Engineer: The target is a DUF6950 family protein from Alphaproteobacteria, and the site is a largely helical surface bordered by loops.

Target sequence: MHLDDYLDAASRRPWIYGGGHDGWQGHDCTLFLANWAHSFGRGDPGVYRGSYATKEEAVAIIERARGLVPLIMTALVNVGWRGRDGDPQDGDIGVVVCDGIDVGAIRRGRRWIIADEHQLAHLPGNLFIRTVWHP

Starting nanobody: QVQLQESGGGLVQPGGSLRLSCAASGSISEVIADGWYRQVPGKERELVATIIGDGLATFADSARGRFTISRGNAKNTVYLQMNNLKPEDTAVYYCWSIFASPPFELTWGQGTQVTVSS

In silico complex, binder last:
């Protein structure tokens, strides 16, 4: 799937922690990333899809993994993505630091795109990068 | 530099069990995550199991309920306990680990053969 087509479709997806009953009715901040990676046809990296329904449950999963970085890295390794040496490219998934907080994002142009409860948000492209992955 | 070495593979009858080990050596930093893949010749690698964080584990559907993954006391060895083995489990099993070196370091093992045959 082309990145711009994915982002257009994702901008209309409902916000549902865990993705809803079957895990595919909506997205959240991490399923936004998982859905993009899944579109490459190598399997679903969203291993907790459908297993939680609240923000508190989602946070608990991240805490058990000891952070967003281990969670995202492991999910992407499982579907054949690789770490990128060098500048981020369109469609890369990264963990960046925004206001002291780790956030998972998709690279598009000179911006980082995240999903929040109301919309896709555009963050500055020059945020500190913890890790970046490409298919 | 870290090196991973798998062991514990072999020939086993259907319904049997094997315990695979993956020992890390070299300049070991904190382990972030470990996992196992398997590969049948001519096919793509298949995820088997992962373990992250405080022991949070995930499994492929084909392994769920039959396999378990754990770390040893020193956190330098990861184990895959495989029970109720089936001919379909025949493959080369590879481990991998991610270490907390800045930047994070991903390392792969060399593989161990598992053959399930009567």
């Amino acid at each position: 799937m082309h990145l711009d087509d994915y982002l257009d479709a994702a901008s209309r997806r409902p916000w549902i922690y865990g993705g809803g009953h079957d895990g595919w009715q909506g997205h959240d901040c991490t399923l936004f990333l998982a859905n993009w990676a899944h579109s490459f046809g190598r399997g679903d990296p969203g291993v907790y899809r459908g297993s939680y329904a609240t923000k508190e449950e989602a946070v608990a999963i991240i805490e058990r993994a000891r952070g967003l970085v281990p969670l995202i890295m492991t999910a992407l390794v499982n579907v054949g993505w690789r770490g990128r040496d060098g500048d981020p490219q369109d469609g890369d998934i990264g963990v960046v630091v925004c206001d002291g907080i780790d956030v998972g994002a998709i690279r598009r142009g000179r911006r980082w795109i995240i999903a929040d409860e109301h919309q896709l948000a555009h963050l500055p492209g020059n945020l500190f990068i913890r890790t970046v992955w490409h298919p | 530099q870290v090196q991973l070495q798998e062991s514990g593979g072999g020939l086993v009858q259907p319904g049997g069990s094997l315990r695979l080990s993956c020992a890390a050596s070299g300049s070991i930093s904190e382990v972030i995550a470990d996992g196992w893949y398997r590969q049948v010749p001519g096919k793509e690698r298949e995820l088997v199991a992962t373990i992250i964080g405080d022991g949070l584990a995930t499994f492929a559907d084909s392994a769920r309920g039959r396999f378990t993954i754990s770390r040893g006391n020193a956190k330098n060895t990861v184990y895959l306990q495989m029970n109720n083995l089936k001919p379909e489990d025949t493959a080369v099993y590879y481990c991998w680990s991610i270490f907390a070196s800045p930047p994070f370091e991903l390392t792969w093992g060399q593989g161990t053969q598992v053959t399930v045959s009567s």

Numbering runs sequentially along each chain. How do the two meet?

Analyst: All structures and outcomes here are computed predictions, not measurements. In the binder's CDR2, D54 pairs with target R64, while I52, L56 and T58 cover the surface nearby. CDR1 touches target P70, and CDR3 lies over target M73, T74 and V77.

Engineer: With that as the baseline, what does I32L/D54V do?

Analyst: It scores far below the baseline, with no reliable pose. Binder I32 rests on target P70, and D54 holds target R64 through a salt bridge and a backbone hydrogen bond. Valine cannot form that bridge, though either substitution could be responsible.

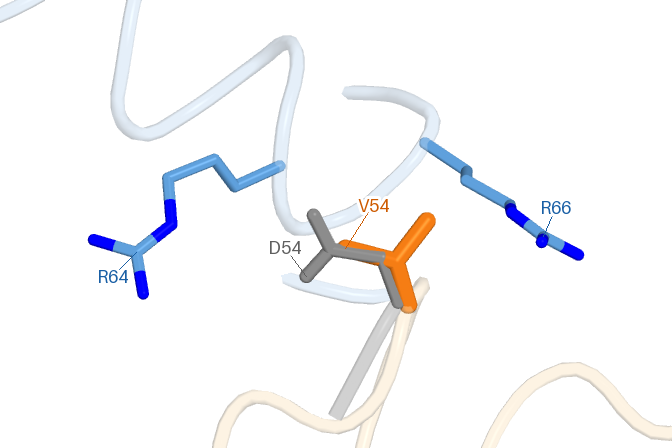
D54V beside target R64 and R66, with the old side chain gray, the new one orange and target residues blue. Only one of the repeated predictions is pictured each time, with dashes for its possible hydrogen bonds; the discussion ignores those that don't recur across predictions.

Engineer: And I52Q/L56F, both in CDR2?

Analyst: That ranks lower, and its placement is uncertain. Glutamine brings a polar group where isoleucine meets target A65, L71 and T74, and phenylalanine may be too bulky for leucine's place against target Y48 and R64.

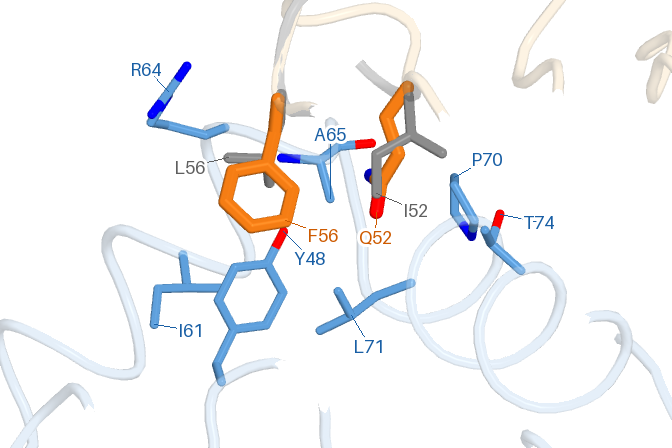
I52Q/L56F laid onto the earlier pose, near target Y48, R64, A65, L71 and T74.

Engineer: What about D34E/F104V?

Analyst: It ranks far higher and becomes the baseline. In CDR3, valine keeps phenylalanine's contact with target M73 but gives up V69. The pose shifts: binder I32 reaches target M73, A33 meets target T74, and framework Y37 hydrogen-bonds to target N78, while W96 leaves target V77. The smaller side chain may allow this resettling, but CDR1 position 34 could contribute despite having no steady contact before or after.

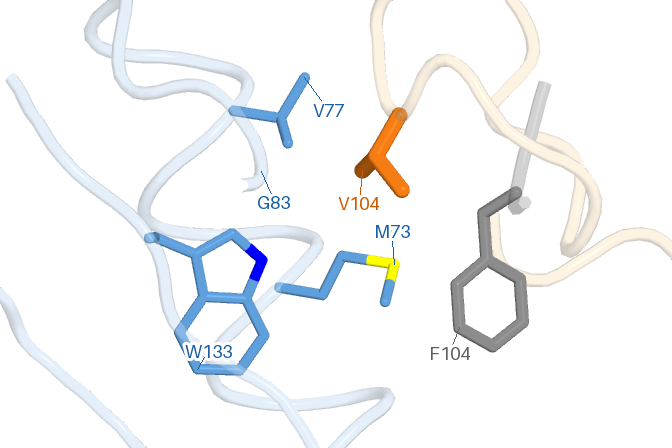
F104V with the old binder laid onto the new pose, near target M73, V77, G83 and W133.

Engineer: How does D54S/T58A fare?

Analyst: It is predicted to be strongly deleterious, leaving no dependable pose. Serine lacks the charge that pairs with target R64, and alanine offers less surface than threonine to target V47 and Y48.

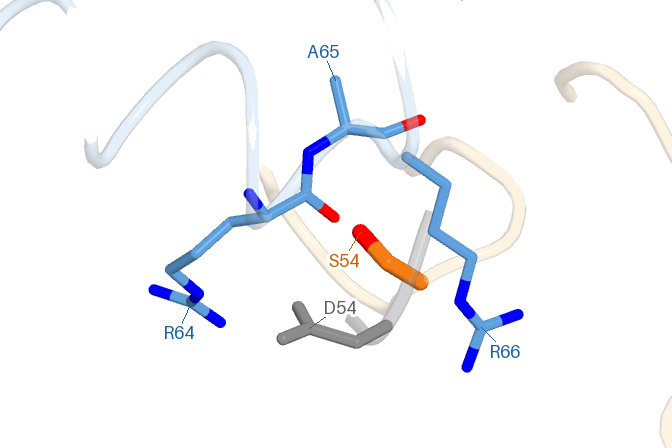
D54S laid onto the earlier pose, beside target R64, A65 and R66.

Engineer: And G53M/L106H?

Analyst: This step scores far below the baseline and cannot be placed reliably. The backbone of binder G53 hydrogen-bonds to target R66, where a side chain might distort CDR2. Histidine also makes CDR3's leucine contact with target V77 more polar.

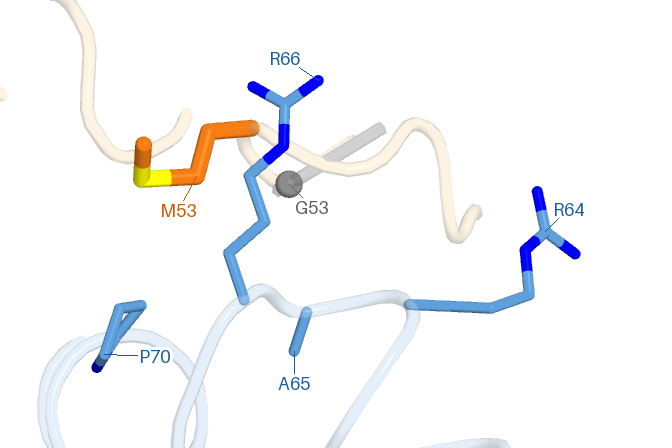
G53M laid onto the earlier pose, near target R64, A65, R66 and P70.

Engineer: What happens with I52K/D54E?

Analyst: It ranks far lower, with the pose unresolved. Lysine would bring charge to the nonpolar patch at target A65 and L71. Glutamate keeps the charge facing target R64, but its extra length may not fit.

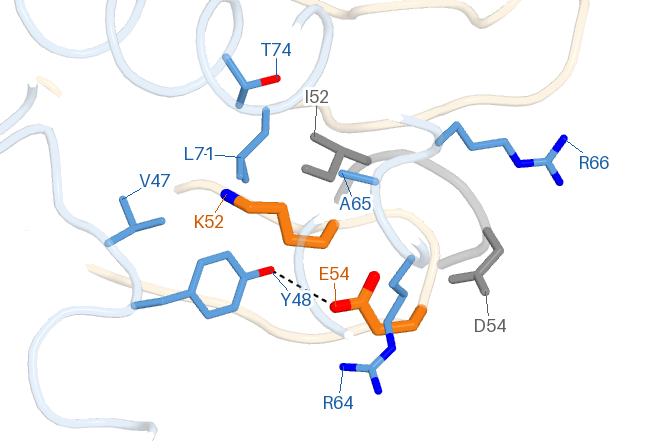
I52K/D54E among target Y48, R64, A65, L71 and T74.

Engineer: And I52L/I98L?

Analyst: The pair is predicted to be strongly deleterious. Binder I52 sits against target A65, L71 and T74, and CDR3's I98 against target M73, T74 and V77. Leucine is similarly hydrophobic, so branching may matter at one or both, though there is no trustworthy pose to show it.

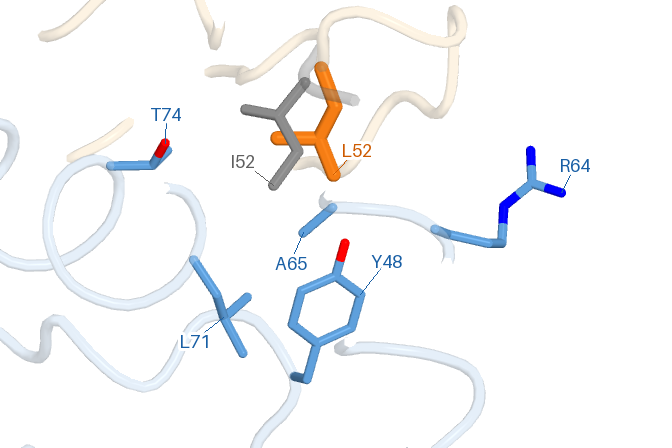
I52L near target A65, L71 and T74.

Engineer: What does G53S/L106F give?

Analyst: It scores far below the baseline, without a clear placement. Even serine may disturb the glycine backbone beside target R66, or the aromatic ring may fit target V77 less well than leucine.

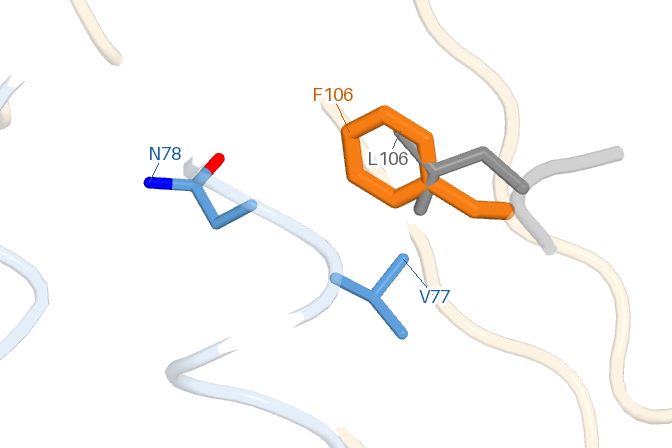
L106F beside target V77 and N78.

Engineer: How about I32L/G53D?

Analyst: It ranks far lower, in a shifted pose. Leucine keeps target P70 and trades M73 for R66. Position 53 swaps its backbone bond to target R66 for a salt bridge with R64, and binder E30 pairs with target R66. However, binder D54 loses its backbone bond and packing with target R64, and framework R45 approaches the like-charged target R82. The hydrogen bond to target N78 passes from binder Y37 to T50. New salt bridges apparently do not offset the disruption.

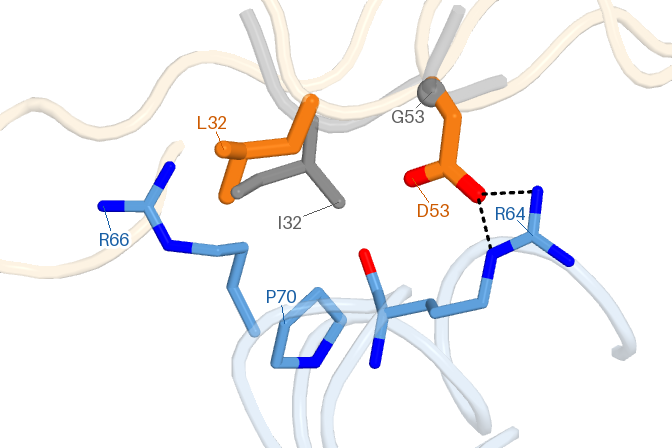
I32L/G53D with the old binder laid onto the new pose, near target R64, R66 and P70.

Engineer: And T58S/V104D?

Analyst: This step is predicted to be beneficial, and both substitutions carry forward. Serine retains the contacts with target V47 and Y48. Where valine touches target M73, aspartate lies against target G83 and W133 and hydrogen-bonds to the tryptophan. That polar contact plausibly outweighs binder I32 and I98 leaving target M73, although its effect is not isolated.

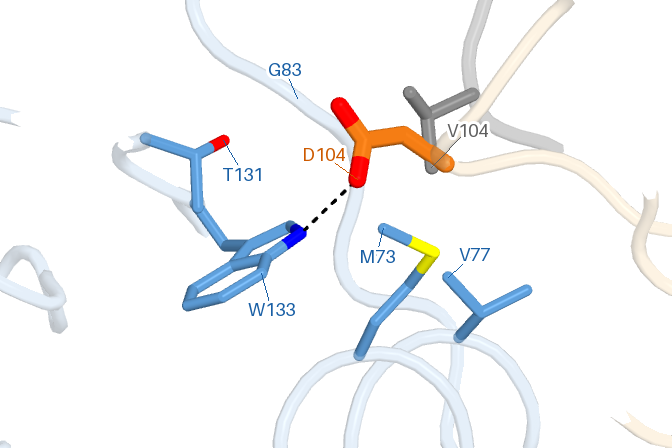
V104D near target M73, G83, T131 and W133.

Engineer: What comes of P103L/D104V?

Analyst: It scores far below the baseline. Position 103 loses target M73, position 104 loses target G83 and W133, and neither finds a steady replacement. Valine's side chain cannot hydrogen-bond, and removing proline may also loosen CDR3.

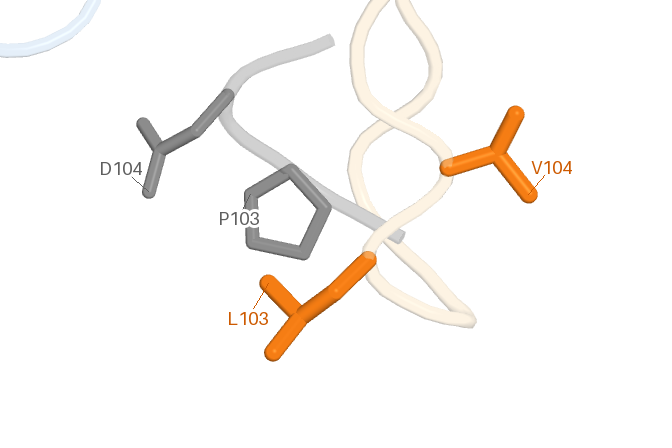
P103L/D104V, with the old binder laid onto the new pose.

Engineer: And G53L/I98L?

Analyst: That ranks far lower and yields no reliable complex. Glycine skims target R64, A65 and R66, probably leaving little room for leucine, while I98L reshapes the side chain touching target T74 and V77.

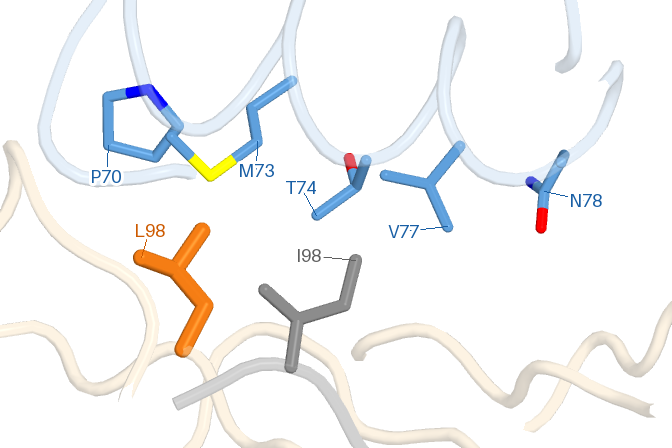
I98L near target M73, T74, V77 and N78.

Engineer: How does D54R/I98Y compare?

Analyst: It is predicted to be strongly deleterious, with an uncertain pose. Arginine would face target R64 with a like charge in place of a salt bridge, and tyrosine may crowd target T74 and V77.

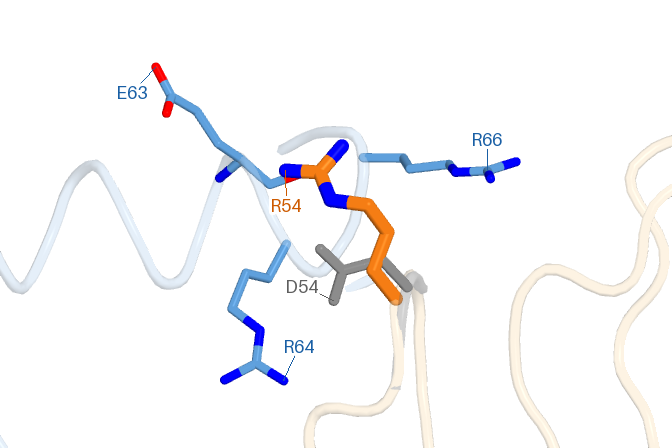
D54R beside target E63, R64 and R66.

Engineer: What about E30R/A33S in CDR1?

Analyst: It scores above the baseline and replaces it. Serine keeps alanine's packing against target T74 and adds a hydrogen bond, suiting threonine's partly polar character. Position 30 has no steady contact either way, so serine is the likelier contributor, though the charge reversal could matter.

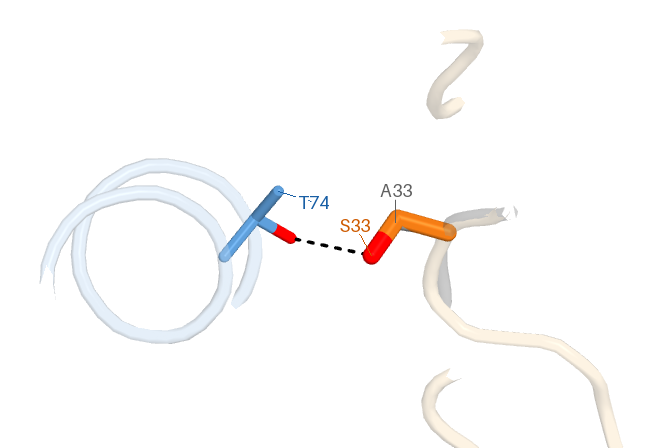
A33S beside target T74.

Engineer: And T50I/S58Y?

Analyst: It is predicted to be about neutral, so the baseline stays. Threonine only grazes target Y48, whereas isoleucine meets target T74. Tyrosine covers target V47 and Y48 as serine does, and binder I32 and I98 regain target M73. The contacts do not explain why the added packing brings no gain.

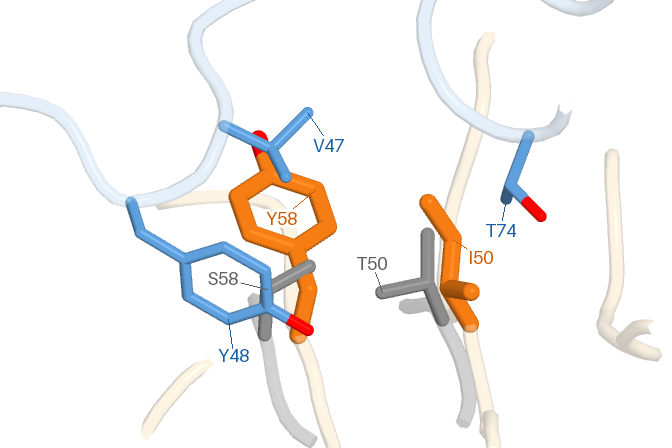
T50I/S58Y near target V47, Y48 and T74.

Engineer: What does I32M/A57P do?

Analyst: It ranks far lower. Methionine keeps target P70 and adds M73, but proline loses alanine's light touch on target Y48. Binder D54 also loses its packing and salt bridge with target R64, pairing with R66 instead. Proline may be bending CDR2 out of position.

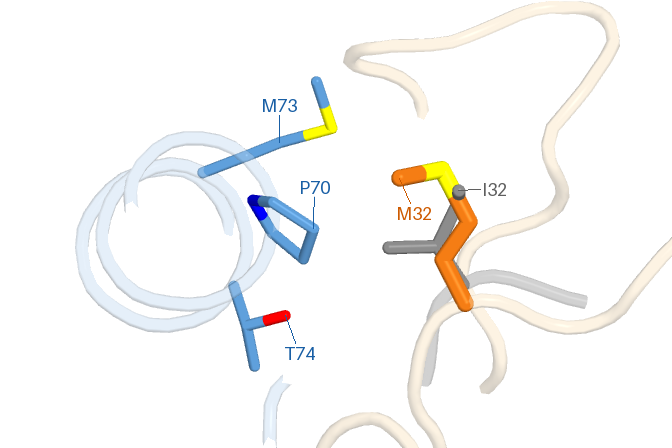
I32M near target P70, M73 and T74.

Engineer: And L56M/E105Y?

Analyst: It scores below the baseline. Methionine adds target A65 to leucine's contacts with Y48, I61 and R64. Position 105 goes from brushing target V77 to brushing M73 and G83. Binder I32 and I98 regain target M73, but D104 loses target G83, so tyrosine may be disturbing its neighbor.

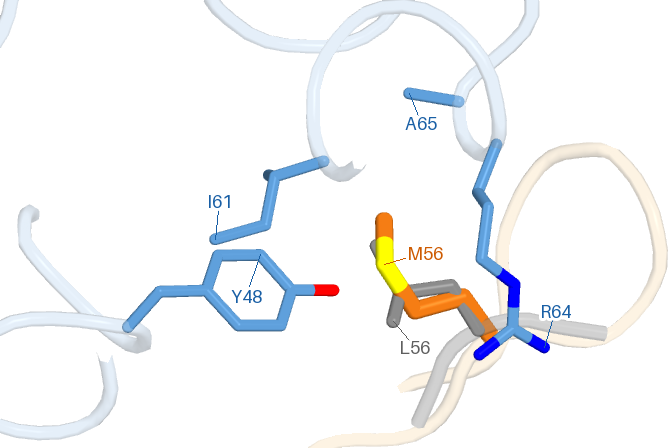
L56M among target Y48, I61, R64 and A65.

Engineer: Which design ranks highest overall?

Analyst: The one carrying E30R/A33S/D34E/T58S/F104D, which scores far above the start and has a confidently predicted interface.

Final sequence: QVQLQESGGGLVQPGGSLRLSCAASGSISRVISEGWYRQVPGKERELVATIIGDGLASFADSARGRFTISRGNAKNTVYLQMNNLKPEDTAVYYCWSIFASPPDELTWGQGTQVTVSS

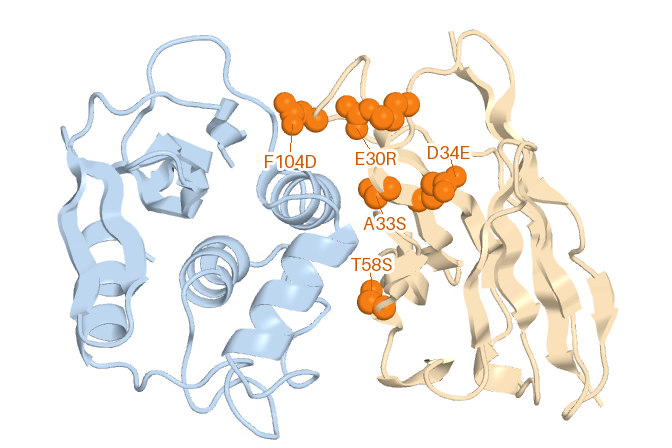
The final complex, with the target pale blue, the binder pale orange and side chains that differ from the start as orange spheres.

Engineer: So what does this target want from a binder?

Analyst: The predictions favor a CDR2 with aspartate at 54 facing target R64, glycine at 53 beside target R66, isoleucine at 52 on target A65 and P70, and leucine at 56 against target Y48, I61 and R64. Position 58 appears more tolerant. Elsewhere they favor aliphatic packing, with I32 on target P70 and I98 and L106 on target V77, plus small hydrogen-bonding partners: S33 for target T74 and D104 for target W133.

They disfavor replacing binder I52, G53 or D54, or reshaping I32, I98 or L106, and extra contact with target M73 is no guarantee of improvement. Because the substitutions come in pairs, each single-position preference remains an inference.